# Substitutions in a minibinder against a Streptomyces tetratricopeptide repeat protein

The target was a tetratricopeptide repeat protein from Streptomyces.

Target sequence: MAGDEAGAATAQTEVLADKLRVLGPDHPDTLLGRNNLAHWRGEAGDAAGAATAFAELLADQLRVLGPDHPDTLVTRYYLTYWRGQADGASGGVR

Starting binder sequence: SRKKFKDLSPEEQERIKREFVELFREVAKDPAKMRAVVPAALRRMISVHPGIPPEDYSVHHMALAAVLVEYVRKFKVKLTPELREFVRRVEAAL

Co-folded model of the target and the binder:
Amino acid sequence: MAGDEAGAATAQTEVLADKLRVLGPDHPDTLLGRNNLAHWRGEAGDAAGAATAFAELLADQLRVLGPDHPDTLVTRYYLTYWRGQADGASGGVR
Amino acid sequence: SRKKFKDLSPEEQERIKREFVELFREVAKDPAKMRAVVPAALRRMISVHPGIPPEDYSVHHMALAAVLVEYVRKFKVKLTPELREFVRRVEAAL
Repeated sequence: MAGDEAGAATAQTEVLADKLRVLGPDHPDTLLGRNNLAHWRGEAGDAAGAATAFAELLADQLRVLGPDHPDTLVTRYYLTYWRGQADGASGGVR
Repeated sequence: SRKKFKDLSPEEQERIKREFVELFREVAKDPAKMRAVVPAALRRMISVHPGIPPEDYSVHHMALAAVLVEYVRKFKVKLTPELREFVRRVEAAL
């Protein structure tokens, strides 16, 4: 049952909105909130949405933190993971 | 899926883990980067799964955790007490 994952994604959305308002889009805690939301969206069954969110996060981390920052590197791994899940989760015979 | 990583055959476990090994392949050529990336990835796993023990992770998240634990040993990664306890918990769940 995906209820806990969807509930976690909803809660992370609310927390992220607060972080964006109080701390701004480039603050490390805001970036972590985006990571957590993207992850829980994927766990709730939205792998394509998770992949899109990690791609957007990666672009910002490259700008803010640089390509060699550990958080930037880890986001590359989650992006690839969720893209793979989205390809498999499509269920397409194509 | 309700299947746990530990319930998969060893061959199936290795196949899924190889997906993550391939993701780390380029970075693994640089041990100094791996020593930064592995702790960052472990911290992110803890952050995303607050209050969820490793034995409740999805098959693919447990596979990632298993790969990271192997990399702690391979690259002689220094761990904080929190990360050491998390690694111990992952090992017990494998």

All structures and effects described here were computed, and none was confirmed by experiment.

## S47D

Here S47D, in binder helix 2, kept predicted binding steady. The serine had hydrogen-bonded to target N36, whereas the aspartate made no lasting contact. Elsewhere, binder L23 and L64 gained packing against target R76 and Y77, respectively, which may have offset the loss. The starting design remained the baseline.

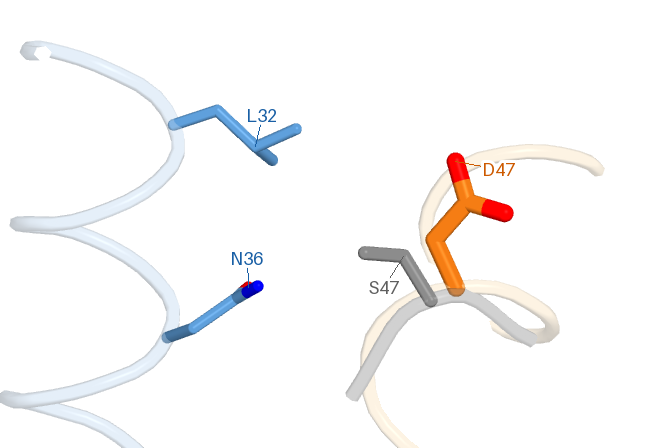
S47D near target L32 and N36, with the old side chain in gray, the new one in orange and target residues in blue. These views use one predicted model apiece and draw its polar contacts as dashes; the text goes by what most predictions agree on, which may be fewer bonds.

## F20Y

The binder was modified through F20Y in helix 1, and its predicted affinity held steady. The phenylalanine had no persistent partner on the target, while the tyrosine packed against target Y77. However, binder R44 lost its hydrogen bond to target N35, possibly cancelling any benefit. The substitution was not kept.

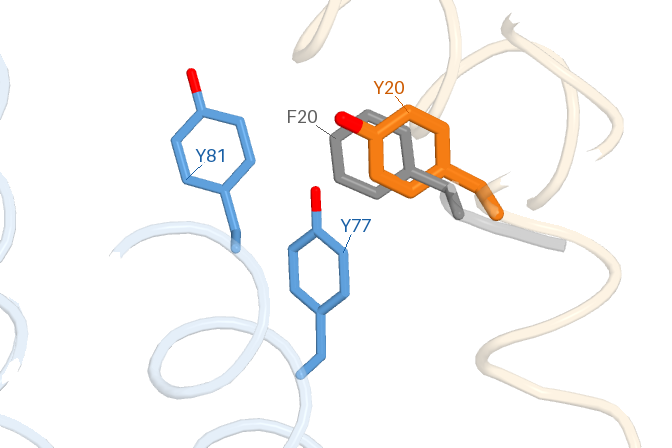
F20Y beside target Y77 and Y81.

## A41K

Mutant A41K, assessed against the target, showed a large loss in predicted affinity and was discarded. The helix 2 alanine had only grazed target V74, and the lysine mutant could not be placed reliably on the target. A long, charged side chain may have fitted poorly beside that nonpolar residue.

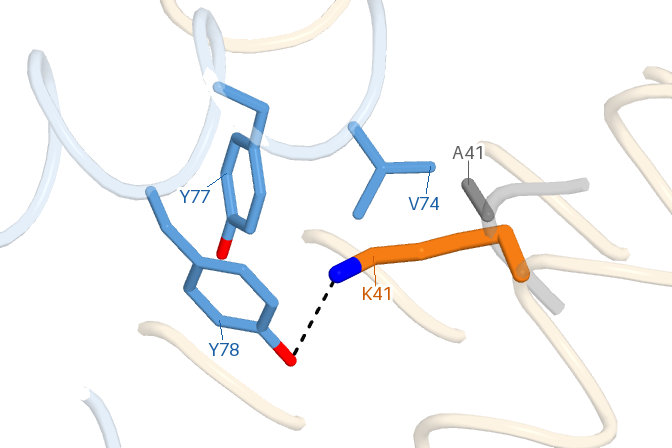
A41K with target V74, Y77 and Y78.

## S47F

The modelled interface after S47F was plausibly as stable as before. The serine's hydrogen bond to target N36 gave way to packing of the new ring against target L32. The binder shifted, and its V48 lost both packing against target H39 and a backbone hydrogen bond to target W40. The hydrophobic contact apparently did no more than compensate, and the baseline was unchanged.

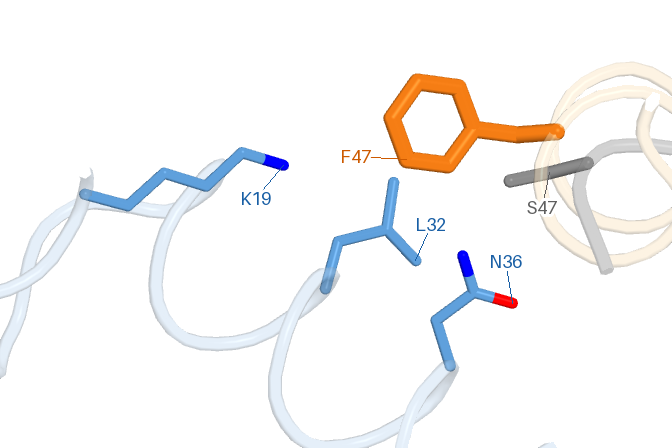
S47F among target K19, L32 and N36.

## I52V

After I52V, the binder showed predicted parity in affinity with the baseline. The isoleucine, in the loop after helix 2, had rested against target W40, and the shorter valine did not maintain that contact. This suggested that the contact contributed little in this design. Isoleucine was retained.

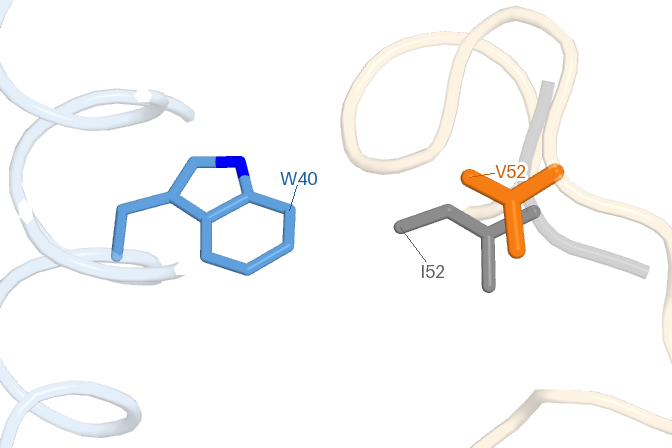
I52V next to target W40.

## L64F

Carrying L64F, the binder was predicted to bind like the baseline. Leucine and phenylalanine at this helix 3 position both made only glancing contact with target Y78. The larger ring thus appeared to add no useful packing, and it was not adopted.

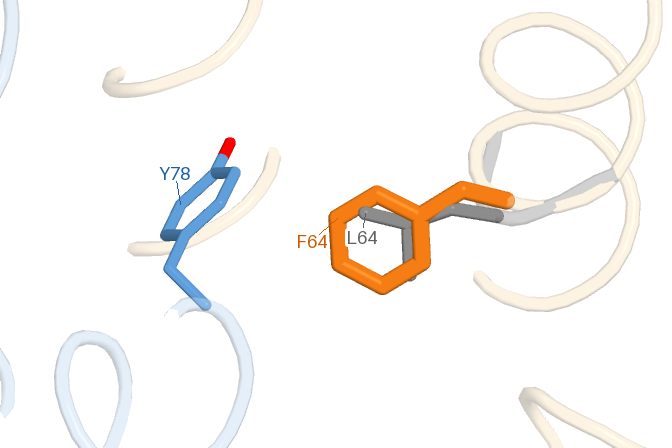
L64F near target Y78.

## L23F

Here L23F raised predicted binding greatly. The helix 1 leucine had packed against target Y77, while the phenylalanine extended across target R76, Y77 and T80. Its broad, flat ring probably covered this stretch of target helix more fully.

Other contacts changed as well. Binder R44 exchanged packing against target D71 for a hydrogen bond to that residue's backbone, and binder S47 and L64 gained packing against target L32 and Y77, respectively. Part of the benefit may therefore have come from a better fit across the interface. The L23F mutant became the baseline.

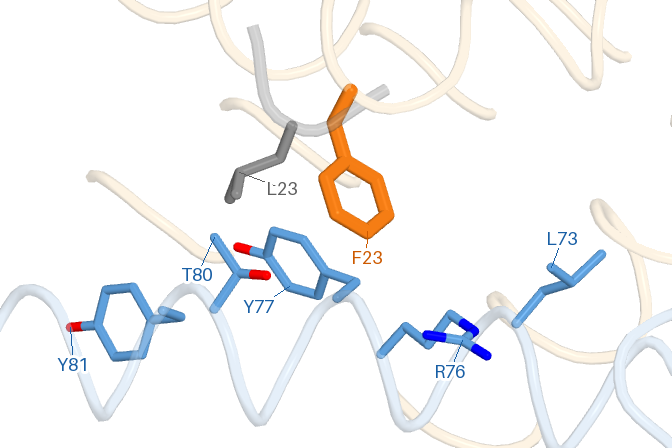
L23F with target L73, R76, Y77, T80 and Y81.

## S47D revisited

The new baseline was modified through S47D, and its predicted affinity fell sharply. Binder S47 had packed against target L32 and formed side-chain and backbone hydrogen bonds with target N36. Aspartate only brushed these residues, and binder L64 lost its packing against target Y77. A substitution tolerated in the starting design was now costly, perhaps because the serine had become more closely engaged. It was rejected.

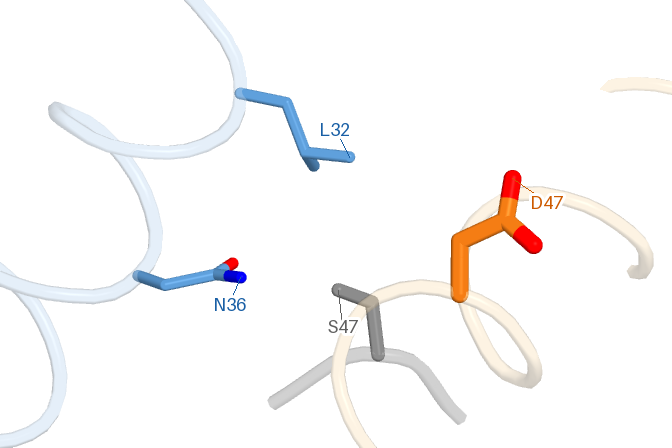
S47D beside target L32 and N36.

## F20Y revisited

Mutant F20Y, made with L23F in place, showed a large loss in computed affinity. In this baseline binder F20 packed against target Y77, but the tyrosine met target Y81 instead. Target Y78 lost its packing with binder R44 and its hydrogen bond with binder H61. Accommodating the added hydroxyl may have disturbed the fit beyond the substituted site, and phenylalanine was retained.

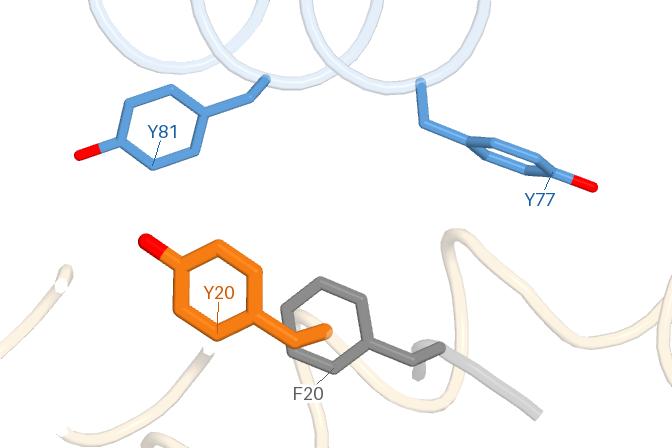
F20Y shown with target Y77 and Y81.

## R44S

The interface after R44S was predicted to be far less stable. From helix 2, the arginine had packed against target L32, N35, V74 and Y78, hydrogen-bonded to N35, T75 and the backbone of D71, and formed a salt bridge with D71. Serine kept only the hydrogen bond to N35, presumably because it lacked both reach and charge. Binder F23 also lost its packing against target T80, and binder H61 its hydrogen bond to target Y78. The mutant was discarded.

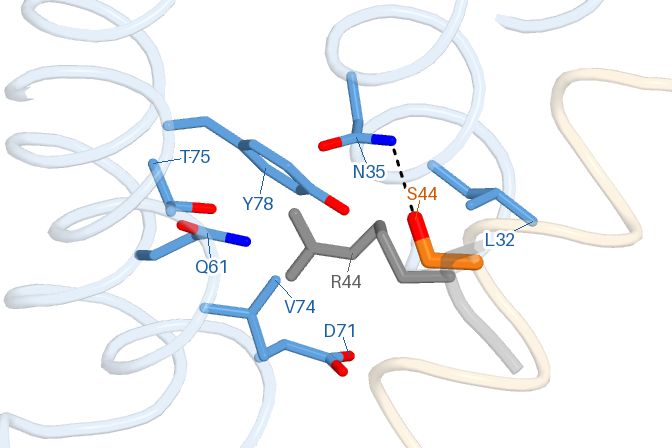
R44S amid target L32, N35, Q61, D71, V74, T75 and Y78.

## V48I

After V48I, the binder showed a gain in predicted affinity over the baseline. The valine, at the end of helix 2, had packed against target H39 and W40 and made a backbone hydrogen bond to W40. Isoleucine preserved these contacts and also reached target Y78. Its extra carbon probably filled space among the aromatic rings while keeping valine's branched shape. V48I joined L23F in the baseline.

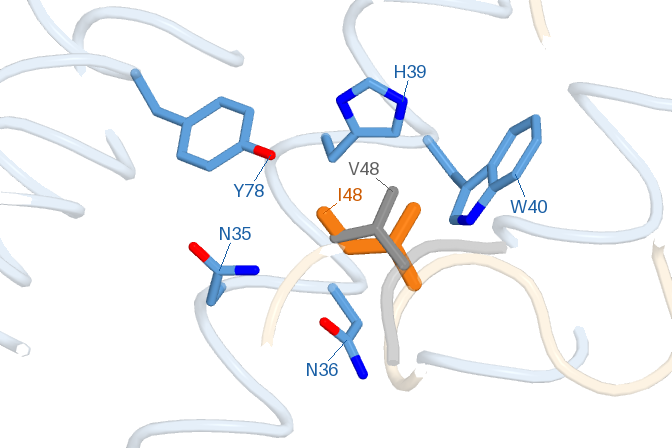
V48I with target N35, N36, H39, W40 and Y78.

## A41K revisited

Carrying A41K, the binder was predicted to bind far worse than the updated baseline. Binder A41 had packed against target V74, and lysine again left the bound arrangement uncertain. No new contacts could be assigned, but the repeated loss was consistent with little tolerance for bulk or charge here. Alanine was kept.

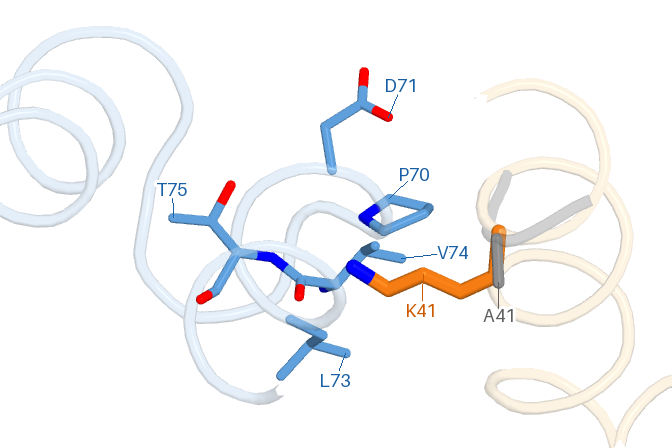
A41K overlaid on the earlier design's pose, with target P70, D71, L73, V74 and T75.

## H60N

Here H60N, in helix 3, lowered predicted binding greatly and was rejected. The histidine had lain against target Y81, which the asparagine scarcely reached. Neighboring binder H61 also lost its hydrogen bond and packing with target Y78. The small amide apparently could not replace the ring in holding this part of the helix against the target's tyrosines.

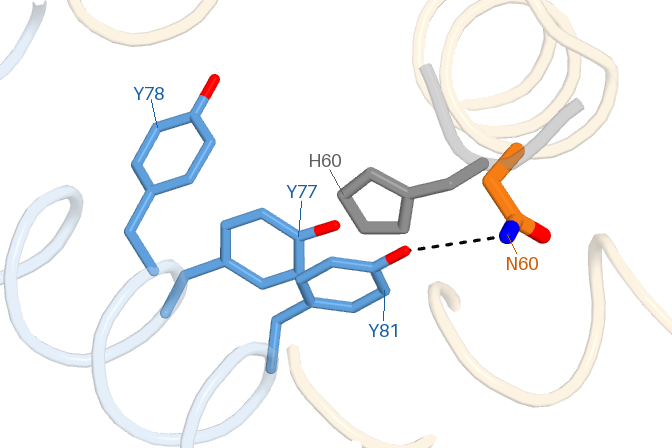
H60N near target Y77, Y78 and Y81.

## A36W

The binder was modified through A36W in helix 2, and its expected affinity fell steeply. The alanine had packed against target P70, whereas the tryptophan mutant yielded no dependable bound structure. Crowding by the bulky indole was a plausible cause, although there were no contacts to confirm it. The baseline stood.

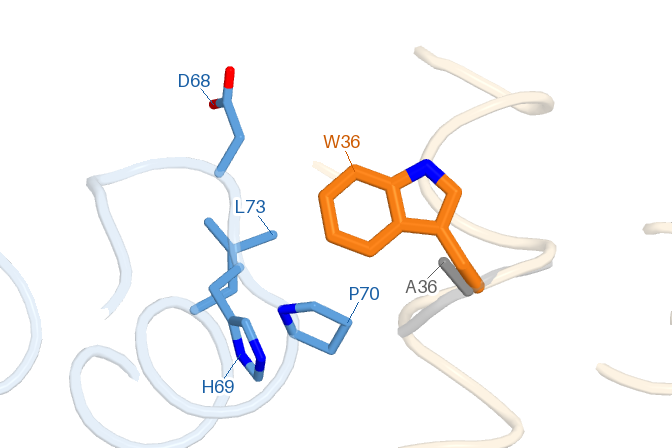
A36W beside target D68, H69, P70 and L73.

## F20H

Mutant F20H, assessed against the target, showed essentially no change in predicted affinity. Histidine preserved the phenylalanine's packing against target Y77 and added a hydrogen bond to it. That bond may merely have repaid the cost of removing a more polar ring from water. The substitution was not carried forward.

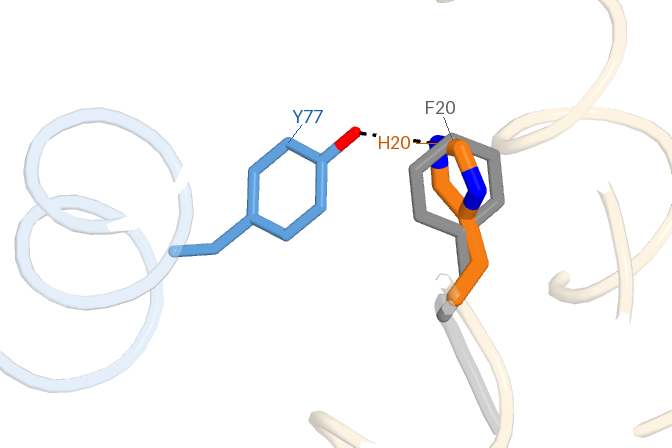
F20H next to target Y77.

## K33Y

The modelled interface after K33Y was plausibly as stable as that of the baseline. The helix 2 lysine had packed against target D68 and formed a salt bridge with it. Tyrosine instead hydrogen-bonded to the D68 backbone and packed against target D68, P70 and L73. Binder F23 gained contact with target L73, while binder A41 lost its packing against target V74. These exchanges seemed to balance, and lysine was retained.

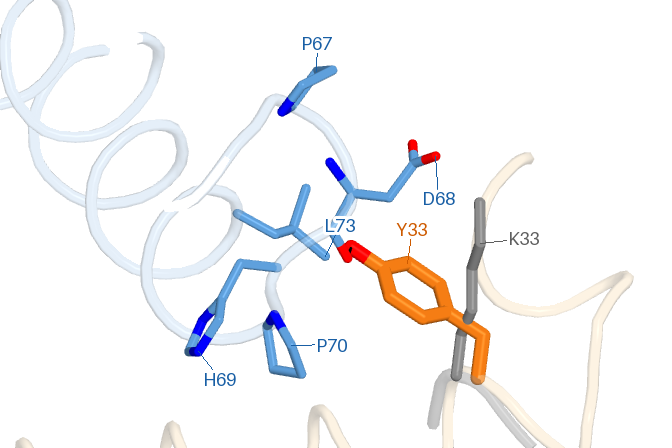
K33Y with target P67, D68, H69, P70 and L73.

## R44K

After R44K, the binder showed a large loss in predicted affinity relative to the baseline. Lysine packed against target D71 and V74 but reproduced neither the arginine's salt bridge with D71 nor its hydrogen bonds to target N35, T75 and the D71 backbone. Binder A41 also lost its packing against V74. Positive charge alone appeared insufficient, probably because arginine's flat guanidinium group can donate hydrogen bonds over a wider span. The mutant was discarded.

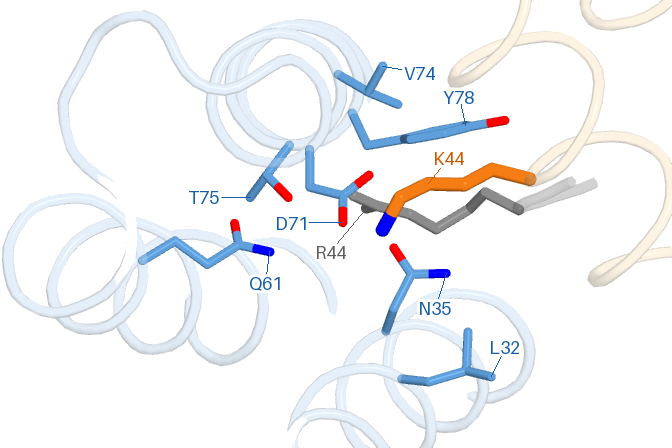
R44K among target L32, N35, Q61, D71, V74, T75 and Y78.

## Final design

The best design combined L23F and V48I. It was predicted to bind far better than the starting design, and its interface was modelled with confidence.

Final binder sequence: SRKKFKDLSPEEQERIKREFVEFFREVAKDPAKMRAVVPAALRRMISIHPGIPPEDYSVHHMALAAVLVEYVRKFKVKLTPELREFVRRVEAAL

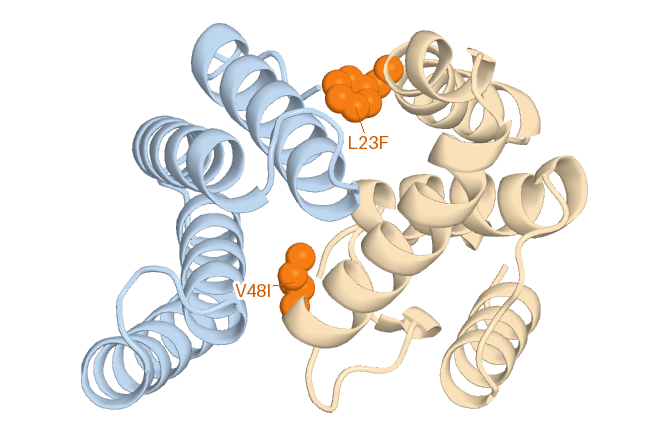
The final complex, with the target in pale blue, the binder in pale orange and the L23F and V48I side chains as orange spheres.

## What the predictions favored

The predictions favored a polar anchor flanked by close packing against the target's aromatic residues. Arginine at binder position 44 supplied the anchor by engaging target N35, D71 and T75, and neither serine nor lysine could replace it. The gains came from modestly enlarging hydrophobic residues already in contact: phenylalanine at 23 against target R76, Y77 and T80, and isoleucine at 48 against target H39, W40 and Y78. Histidine at 60, against target Y81, was strongly preferred to asparagine.

Alanine suited binder positions 36 and 41, facing target P70 and V74, where A36W and A41K were substitutions to avoid. Once L23F was present, the predictions also favored serine over aspartate at 47, and phenylalanine or histidine over tyrosine at 20, so tolerance in the starting design was no guarantee in a better one. Binder positions 33, 52 and 64 each accepted the one substitution tried, without benefit. Overall, the predictions favored added packing that left the contacts of the binder's R44, S47 and helix 3 histidines largely intact.